Q: The target is a response regulator transcription factor from Nocardia, possibly just one domain of it.

Target sequence: MTTVSFATHSNHSATLTRRERGIVALAAQGMSNRDIAERLFISIRTVENHLQRSYHKLGIHSRHELCDAAERMRAAV

Starting antibody Fv: VH: EVQLQQSGAELVRPGASVKLSCKASGYSLTDLIIHWVKQTPVHGLEWIGAIDADEGRTVYNQKFKGKATLTADISSTTAYMELRSLTSEDSAVYFCISTDWTFTADYWGQGTTLTVSS VL: DIVMTQSPSSLAVSAGEKVTLSCKSSQSLSSSNGIIFFLAWYQQKPGLSPTLLIYWASNRASGVPDRFTGSGSGTDFTLTITSVQAEDLAVYYCKQHSKLPTFGGGTKLEIK

Co-folded model of the target and the binder:
Amino acid sequence: MTTVSFATHSNHSATLTRRERGIVALAAQGMSNRDIAERLFISIRTVENHLQRSYHKLGIHSRHELCDAAERMRAAV
Amino acid sequence: EVQLQQSGAELVRPGASVKLSCKASGYSLTDLIIHWVKQTPVHGLEWIGAIDADEGRTVYNQKFKGKATLTADISSTTAYMELRSLTSEDSAVYFCISTDWTFTADYWGQGTTLTVSS
Amino acid sequence: DIVMTQSPSSLAVSAGEKVTLSCKSSQSLSSSNGIIFFLAWYQQKPGLSPTLLIYWASNRASGVPDRFTGSGSGTDFTLTITSVQAEDLAVYYCKQHSKLPTFGGGTKLEIK
């Protein structure tokens, strides 16, 4: 009796996981994937995977677009 | 907010091992990176290592490789540190710490006092 | 390992005075683009766990009074406490997380 509802809506910080939000925020501050990986004690590939998932959820295609997307996340808070 | 509850004080003999626990509440352990720190009057604060329970990845300060082993049990939301081959040099207060993913906040357990007495 | 050197090792001041604590690192703590410095300050009151005061060299953690100010860049960092209060009695530590974390030796602050 739990109903799963599928809704199509624009990507927001609310749909990012806690890990994804943190990594996006660090990337938006201009940290390289290596900087992020070293500080979080995870692999560079893991950082890349989280960022790619985040790009998809945010409706962007590259790191270059990330600053504007991060501003939208902060404003939504 | 994360709260970390550490196991109680331990009094152990040299040569033994001890396993200290750190139970998290408020979050799944897979949302956290758990760090461990040793504090003594002589050396101050020393970082021991960290564990990411989601990937099962551990990173150690070289000084503590072979001394400390970090593990996590996701189902009980508890991180562990085992210290082996104890000597009086291992007497200290040990903290577990959860840091957020941006390093803008962290939360410290209350500390566990370990006394190794011959 | 990055060595963190704090000075002074201890000091005692009267309430209301301004204090400046120094933390120097053996290597730059700058991010690759130069904007972030991976330096934090912690306060440890007697008998308690440390608490985060300052992150990324100059940002106050939530709930930290305005009298605490972090500054500096590269390898030289400062924690300033304007108008020290009795409850500021503590040991203050800096910590870097540019590489594997290391802490400074601490500065013990006493209030006369």

A: All structures and binding effects here are computed predictions, not laboratory measurements.

Q: Numbering each chain sequentially, does heavy W101Y + heavy T104S + light S32E alter the predicted hold on the target?

A: Yes, it is predicted to hold better, and becomes the template. Heavy Y101 keeps tryptophan's packing on target R19, G22 and L40, leaves R18, and adds a hydrogen bond to R19. Light E32 gains a hydrogen bond to target S32, though its charge sits near target D35. Neither residue at heavy 104 makes steady contact. The new bonds may help, but no change is isolated.

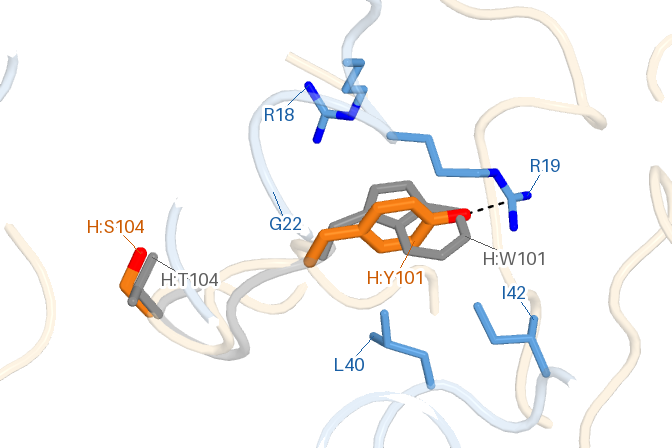
Heavy W101Y + heavy T104S near target R18, R19, G22 and L40, with old side chains gray, new ones orange and target residues blue. Dashes in these pictures mark polar contacts in a single prediction; the text follows the consensus of the predictions, so the two can differ.

Q: What is the computed verdict on light F38Y: tighter, looser or the same?

A: It is predicted to be the same, so the template stays. The ring still packs on target M31 and R39, while a hydrogen bond replaces packing on D35, apparently an even trade.

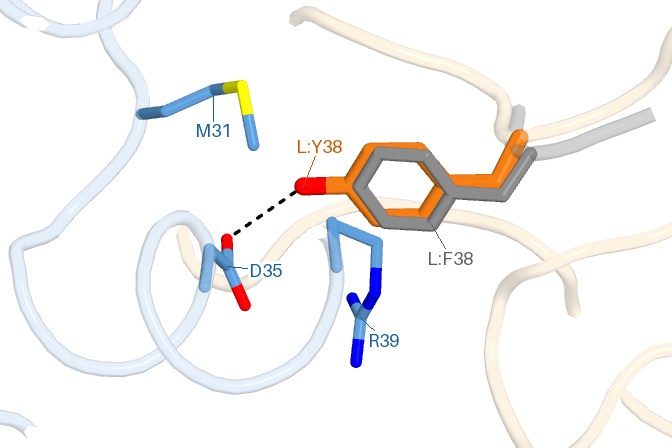
Light F38Y with target M31, D35 and R39.

Q: Is heavy D52N + heavy D100E + light H97R expected to bind worse than the template?

A: No, it is predicted to bind better, and is carried forward. Heavy N52 trades a salt bridge with target R19 for a hydrogen bond to the L40 backbone, while heavy D31 picks up R19. Heavy 100 loses a faint touch on R18. Light R97, despite its like charge near target R39, adds hydrogen bonds to the E38 and R39 backbone and packs on F41. Backbone recognition may contribute, but the credit cannot be divided.

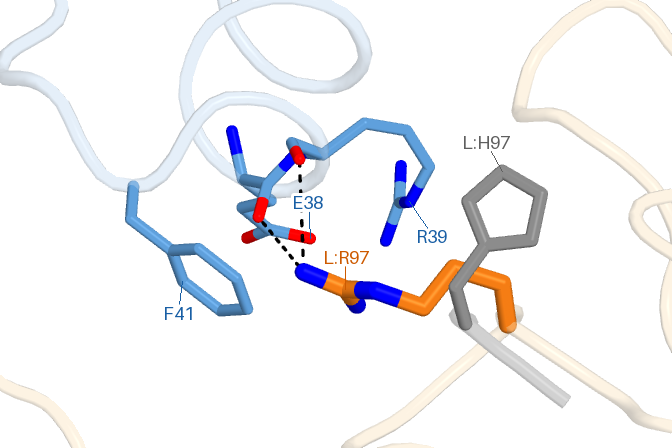
Light H97R with target E38, R39 and F41.

Q: Is heavy D54T + light F38Y + light L100K favourable?

A: No, it is predicted to be unfavourable and is dropped. Heavy T54 loses aspartate's salt bridge to target R19 and hydrogen bond to H50. Light K100 gives up leucine's slight contact with F41. Light Y38 again bonds to D35 and was neutral alone, so suspicion falls on the other changes or the combination.

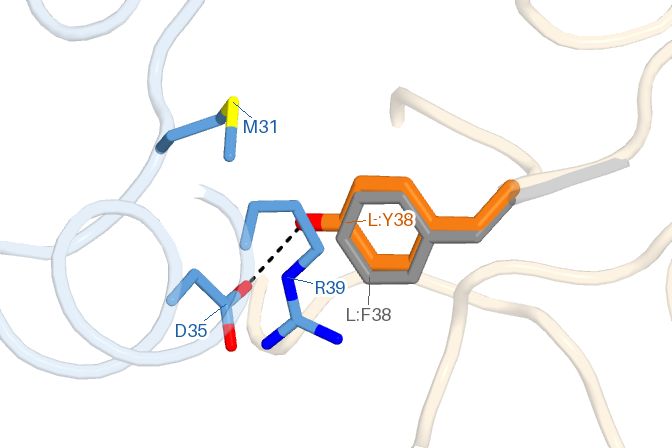
Light F38Y beside target M31, D35 and R39.

Q: Is weaker binding predicted for heavy D54Q?

A: No, comparable binding is predicted, and the template stands. Glutamine still packs on target R19 but loses the salt bridge and the H50 bond. Those losses alone therefore seem insufficient to explain the previous round.

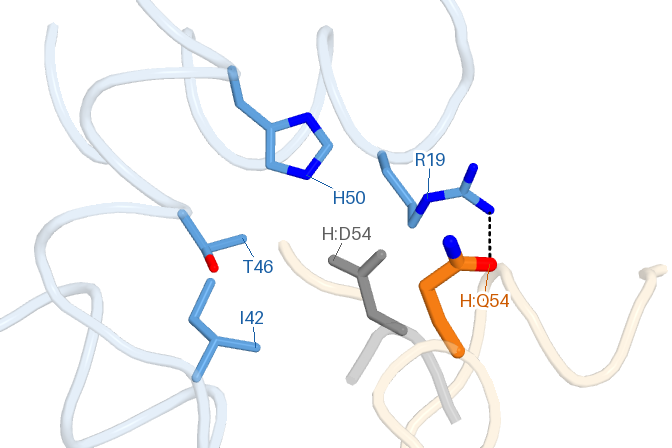
Heavy D54Q with target R19, I42, T46 and H50.

Q: Does heavy T30S change the hold?

A: Not really, in the model, so threonine stays. Serine keeps the bond from its backbone to target R19 and loses the side-chain one, which appears dispensable.

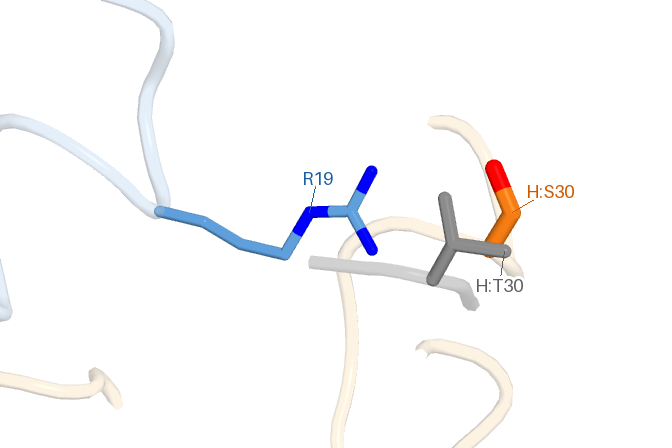
Heavy T30S with target R19.

Q: Is light N33Y modelled as tighter, looser or the same?

A: Predicted binding is the same, and it is not adopted. A hydrogen bond to the target G30 backbone gives way to packing on target S32. Light E32 also loses a salt bridge it makes to target R34 in the template, perhaps offsetting the new packing.

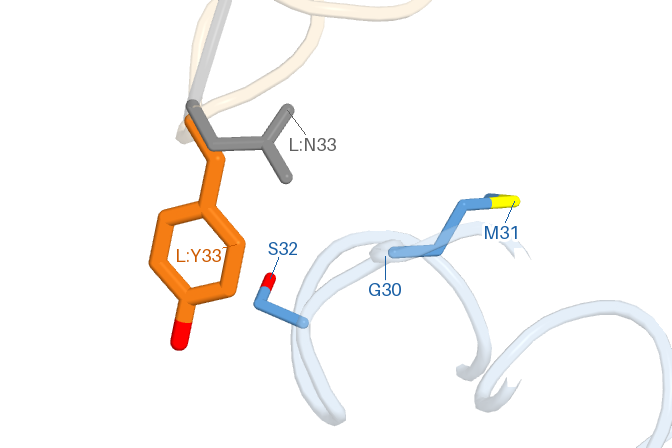
Light N33Y with target G30, M31 and S32.

Q: Is light E32Q + light F38Q + light L100M predicted to bind worse?

A: Yes, it is expected to, so the template remains. Light Q32 packs on target M31 but abandons target S32, R34 and D35. Light Q38 bonds to R39 but lacks the ring's packing on M31 and D35, and light M100 makes no steady contact. A loosened first light-chain loop is a plausible cause.

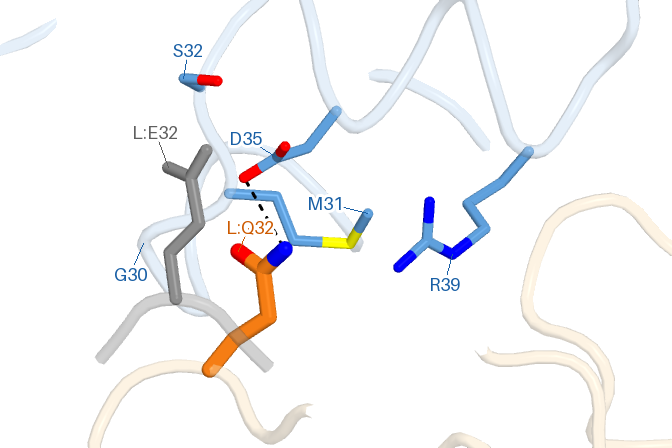
Light E32Q, with the old binder laid onto the new pose, near target M31, S32, D35 and R39.

Q: Is heavy D54E a favourable change?

A: Yes, it is predicted to be favourable, and makes the new template. Like aspartate, glutamate packs on target R19, forms a salt bridge with it and bonds to H50. Elsewhere, light L100 now packs on F41. Since similarly long glutamine brought no gain, reach and charge together may suit this spot.

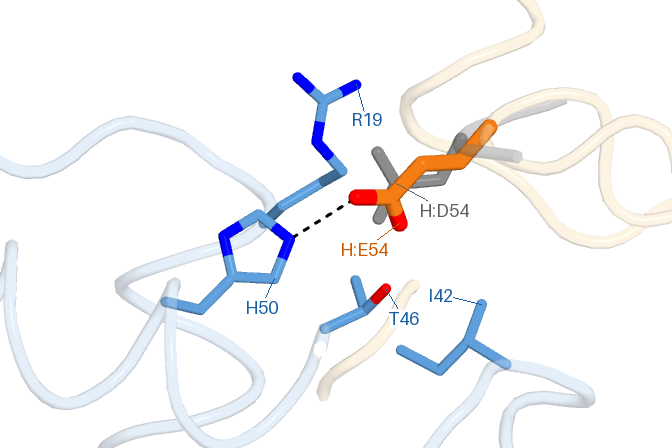
Heavy D54E with target R19, I42, T46 and H50.

Q: Is heavy N52F + heavy F103A + light R97S expected to bind less well?

A: Yes, far weaker binding is predicted, and it is discarded. The pose shifts. Heavy A103 loses all the ring's packing on target L26, R39 and L40. Heavy F52 replaces the L40 backbone bond with packing on L40 and F41. Light S97 still bonds to R39 but leaves E38 and F41. Removing a large hydrophobic contact probably hurts, though any of these changes could contribute.

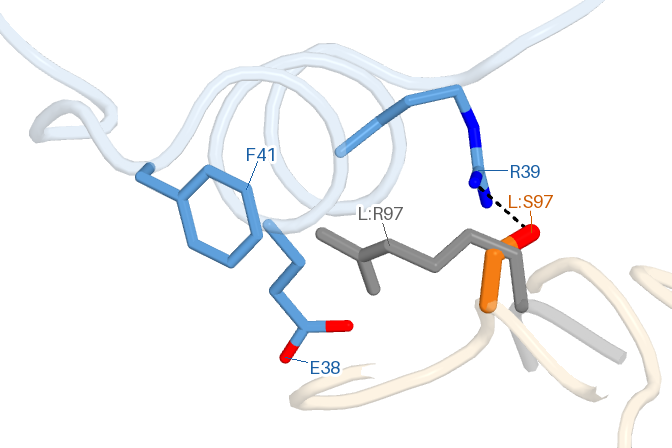
Light R97S with target E38, R39 and F41.

Q: Does the binder hold on differently with light S98Y?

A: Not according to the prediction, so serine stays. Either residue bonds to target R39 through its own backbone, which may explain the tolerance. Light R97 loses its bonds to the E38 and R39 backbone without evident cost.

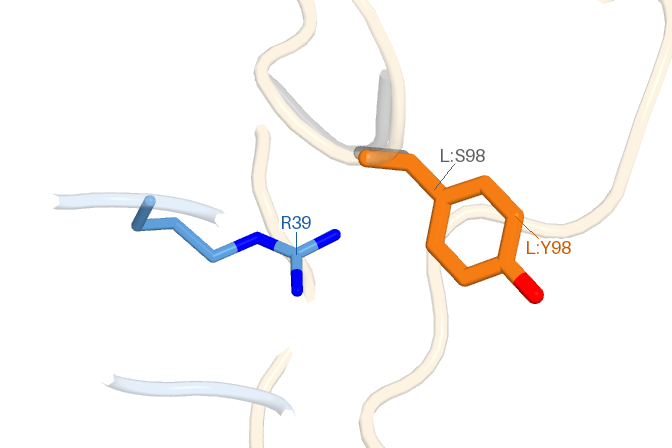
Light S98Y with target R39.

Q: What is the verdict on heavy L32M?

A: Computed binding is the same, and the template is kept. Neither side chain steadily contacts the target.

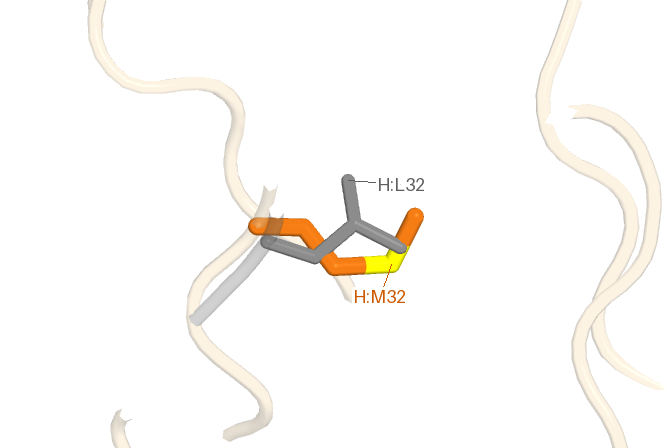
Heavy L32M, with no target residue close enough to draw.

Q: Is heavy G26Y + heavy E55D + light S31T expected to bind worse?

A: Yes, worse binding is predicted, so it is set aside. Heavy D55 keeps target I42 and the S43 backbone but loses hydrogen bonds to the S43 and T46 side chains, perhaps because it is too short. Heavy 26 loses a faint contact with R18, and light 31 only grazes D35 either way. Light E32 and F38 also lose contacts with D35, so the cause is uncertain.

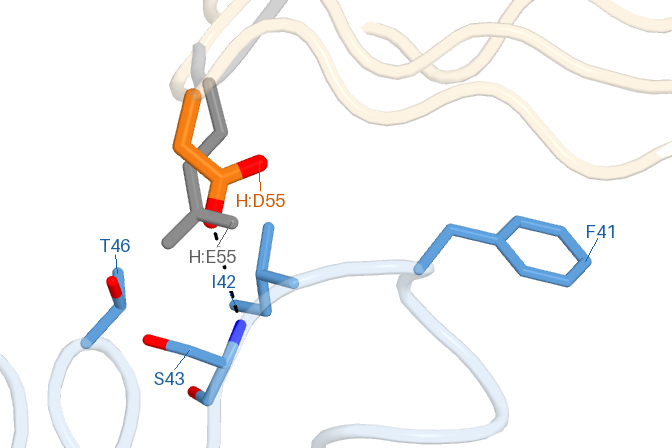
Heavy E55D with target F41, I42, S43 and T46.

Q: Is heavy G26I favourable?

A: It is predicted to be neutral, and is not carried forward. Glycine only brushes target R18 and isoleucine makes no steady contact, so little seems at stake.

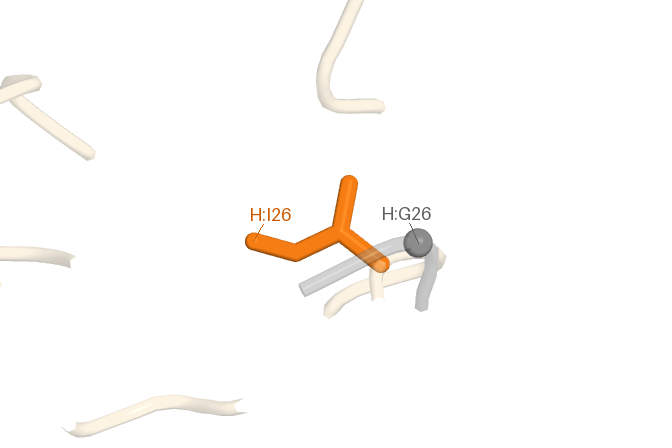
Heavy G26I, with no target residue near enough to show.

Q: Is weaker binding expected from heavy T30I + heavy E55F + light I35K?

A: Yes, weaker binding is predicted, and the template holds. Heavy F55 packs on target T46 but loses I42 and all hydrogen bonds to S43 and T46. Heavy I30 trades its R19 bonds for packing, and light 35 loses a slight touch on Q29. Both rounds replacing heavy E55 fare worse, suggesting its bonds matter, though neither isolates it.

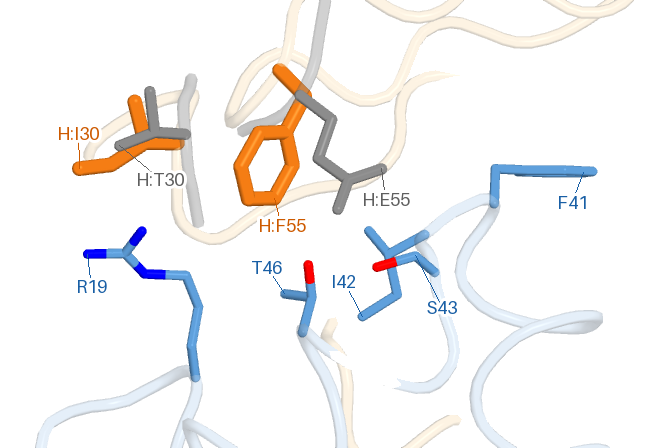
Heavy E55F + heavy T30I with target R19, I42, S43 and T46.

Q: Does light I35F alter the hold?

A: Not really, by prediction, so isoleucine stays. It only skims target Q29, and phenylalanine finds no steady partner.

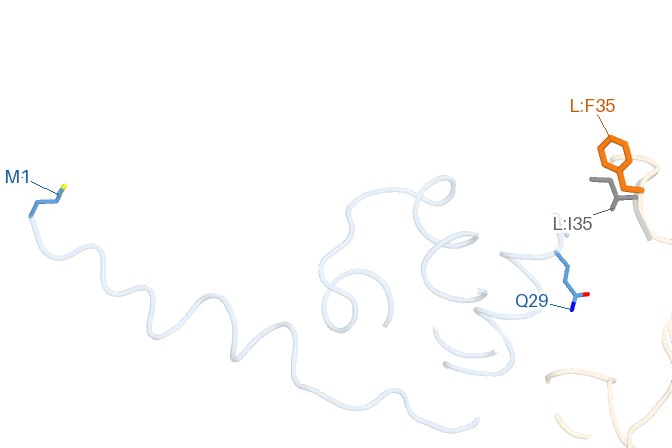
Light I35F near target M1 and Q29.

Q: Which design is best overall?

A: The template from round nine, carrying heavy D52N + D54E + D100E + W101Y + T104S and light S32E + H97R. It is predicted to bind far better than the start, with moderate confidence in the modelled interface.

Final sequence: VH: EVQLQQSGAELVRPGASVKLSCKASGYSLTDLIIHWVKQTPVHGLEWIGAINAEEGRTVYNQKFKGKATLTADISSTTAYMELRSLTSEDSAVYFCISTEYTFSADYWGQGTTLTVSS VL: DIVMTQSPSSLAVSAGEKVTLSCKSSQSLSSENGIIFFLAWYQQKPGLSPTLLIYWASNRASGVPDRFTGSGSGTDFTLTITSVQAEDLAVYYCKQRSKLPTFGGGTKLEIK

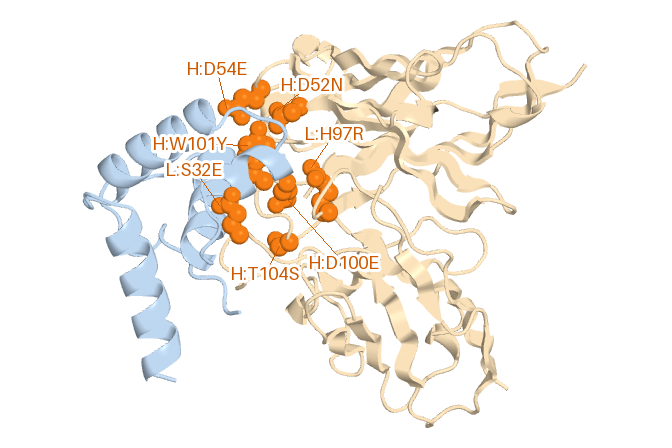
The final complex, with the target pale blue, the binder pale orange and side chains that differ from the start as orange spheres.

Q: What does this target want from a binder?

A: The predictions favour acids around target R18 and R19, supplied by heavy D31 and E54; glutamate at heavy 54 is the only gain traced to a single change. They also favour aromatic rings at heavy 101, heavy 103 and light 38, covering the patch formed by target I23, L26, M31, R39 and L40, with small or aliphatic side chains around F41.

On evidence from combined changes, they favour long acids at heavy 55, for target S43 and T46, and at light 32, for target S32 and R34. Heavy N52 and light R97 suit the target backbone from E38 to L40.

The combinations to avoid are those that strip the rings from heavy 103 or light 38, or replace heavy E55 with something shorter or nonpolar. Extra bulk alone at peripheral sites such as heavy 26 or light 35 brings no predicted gain.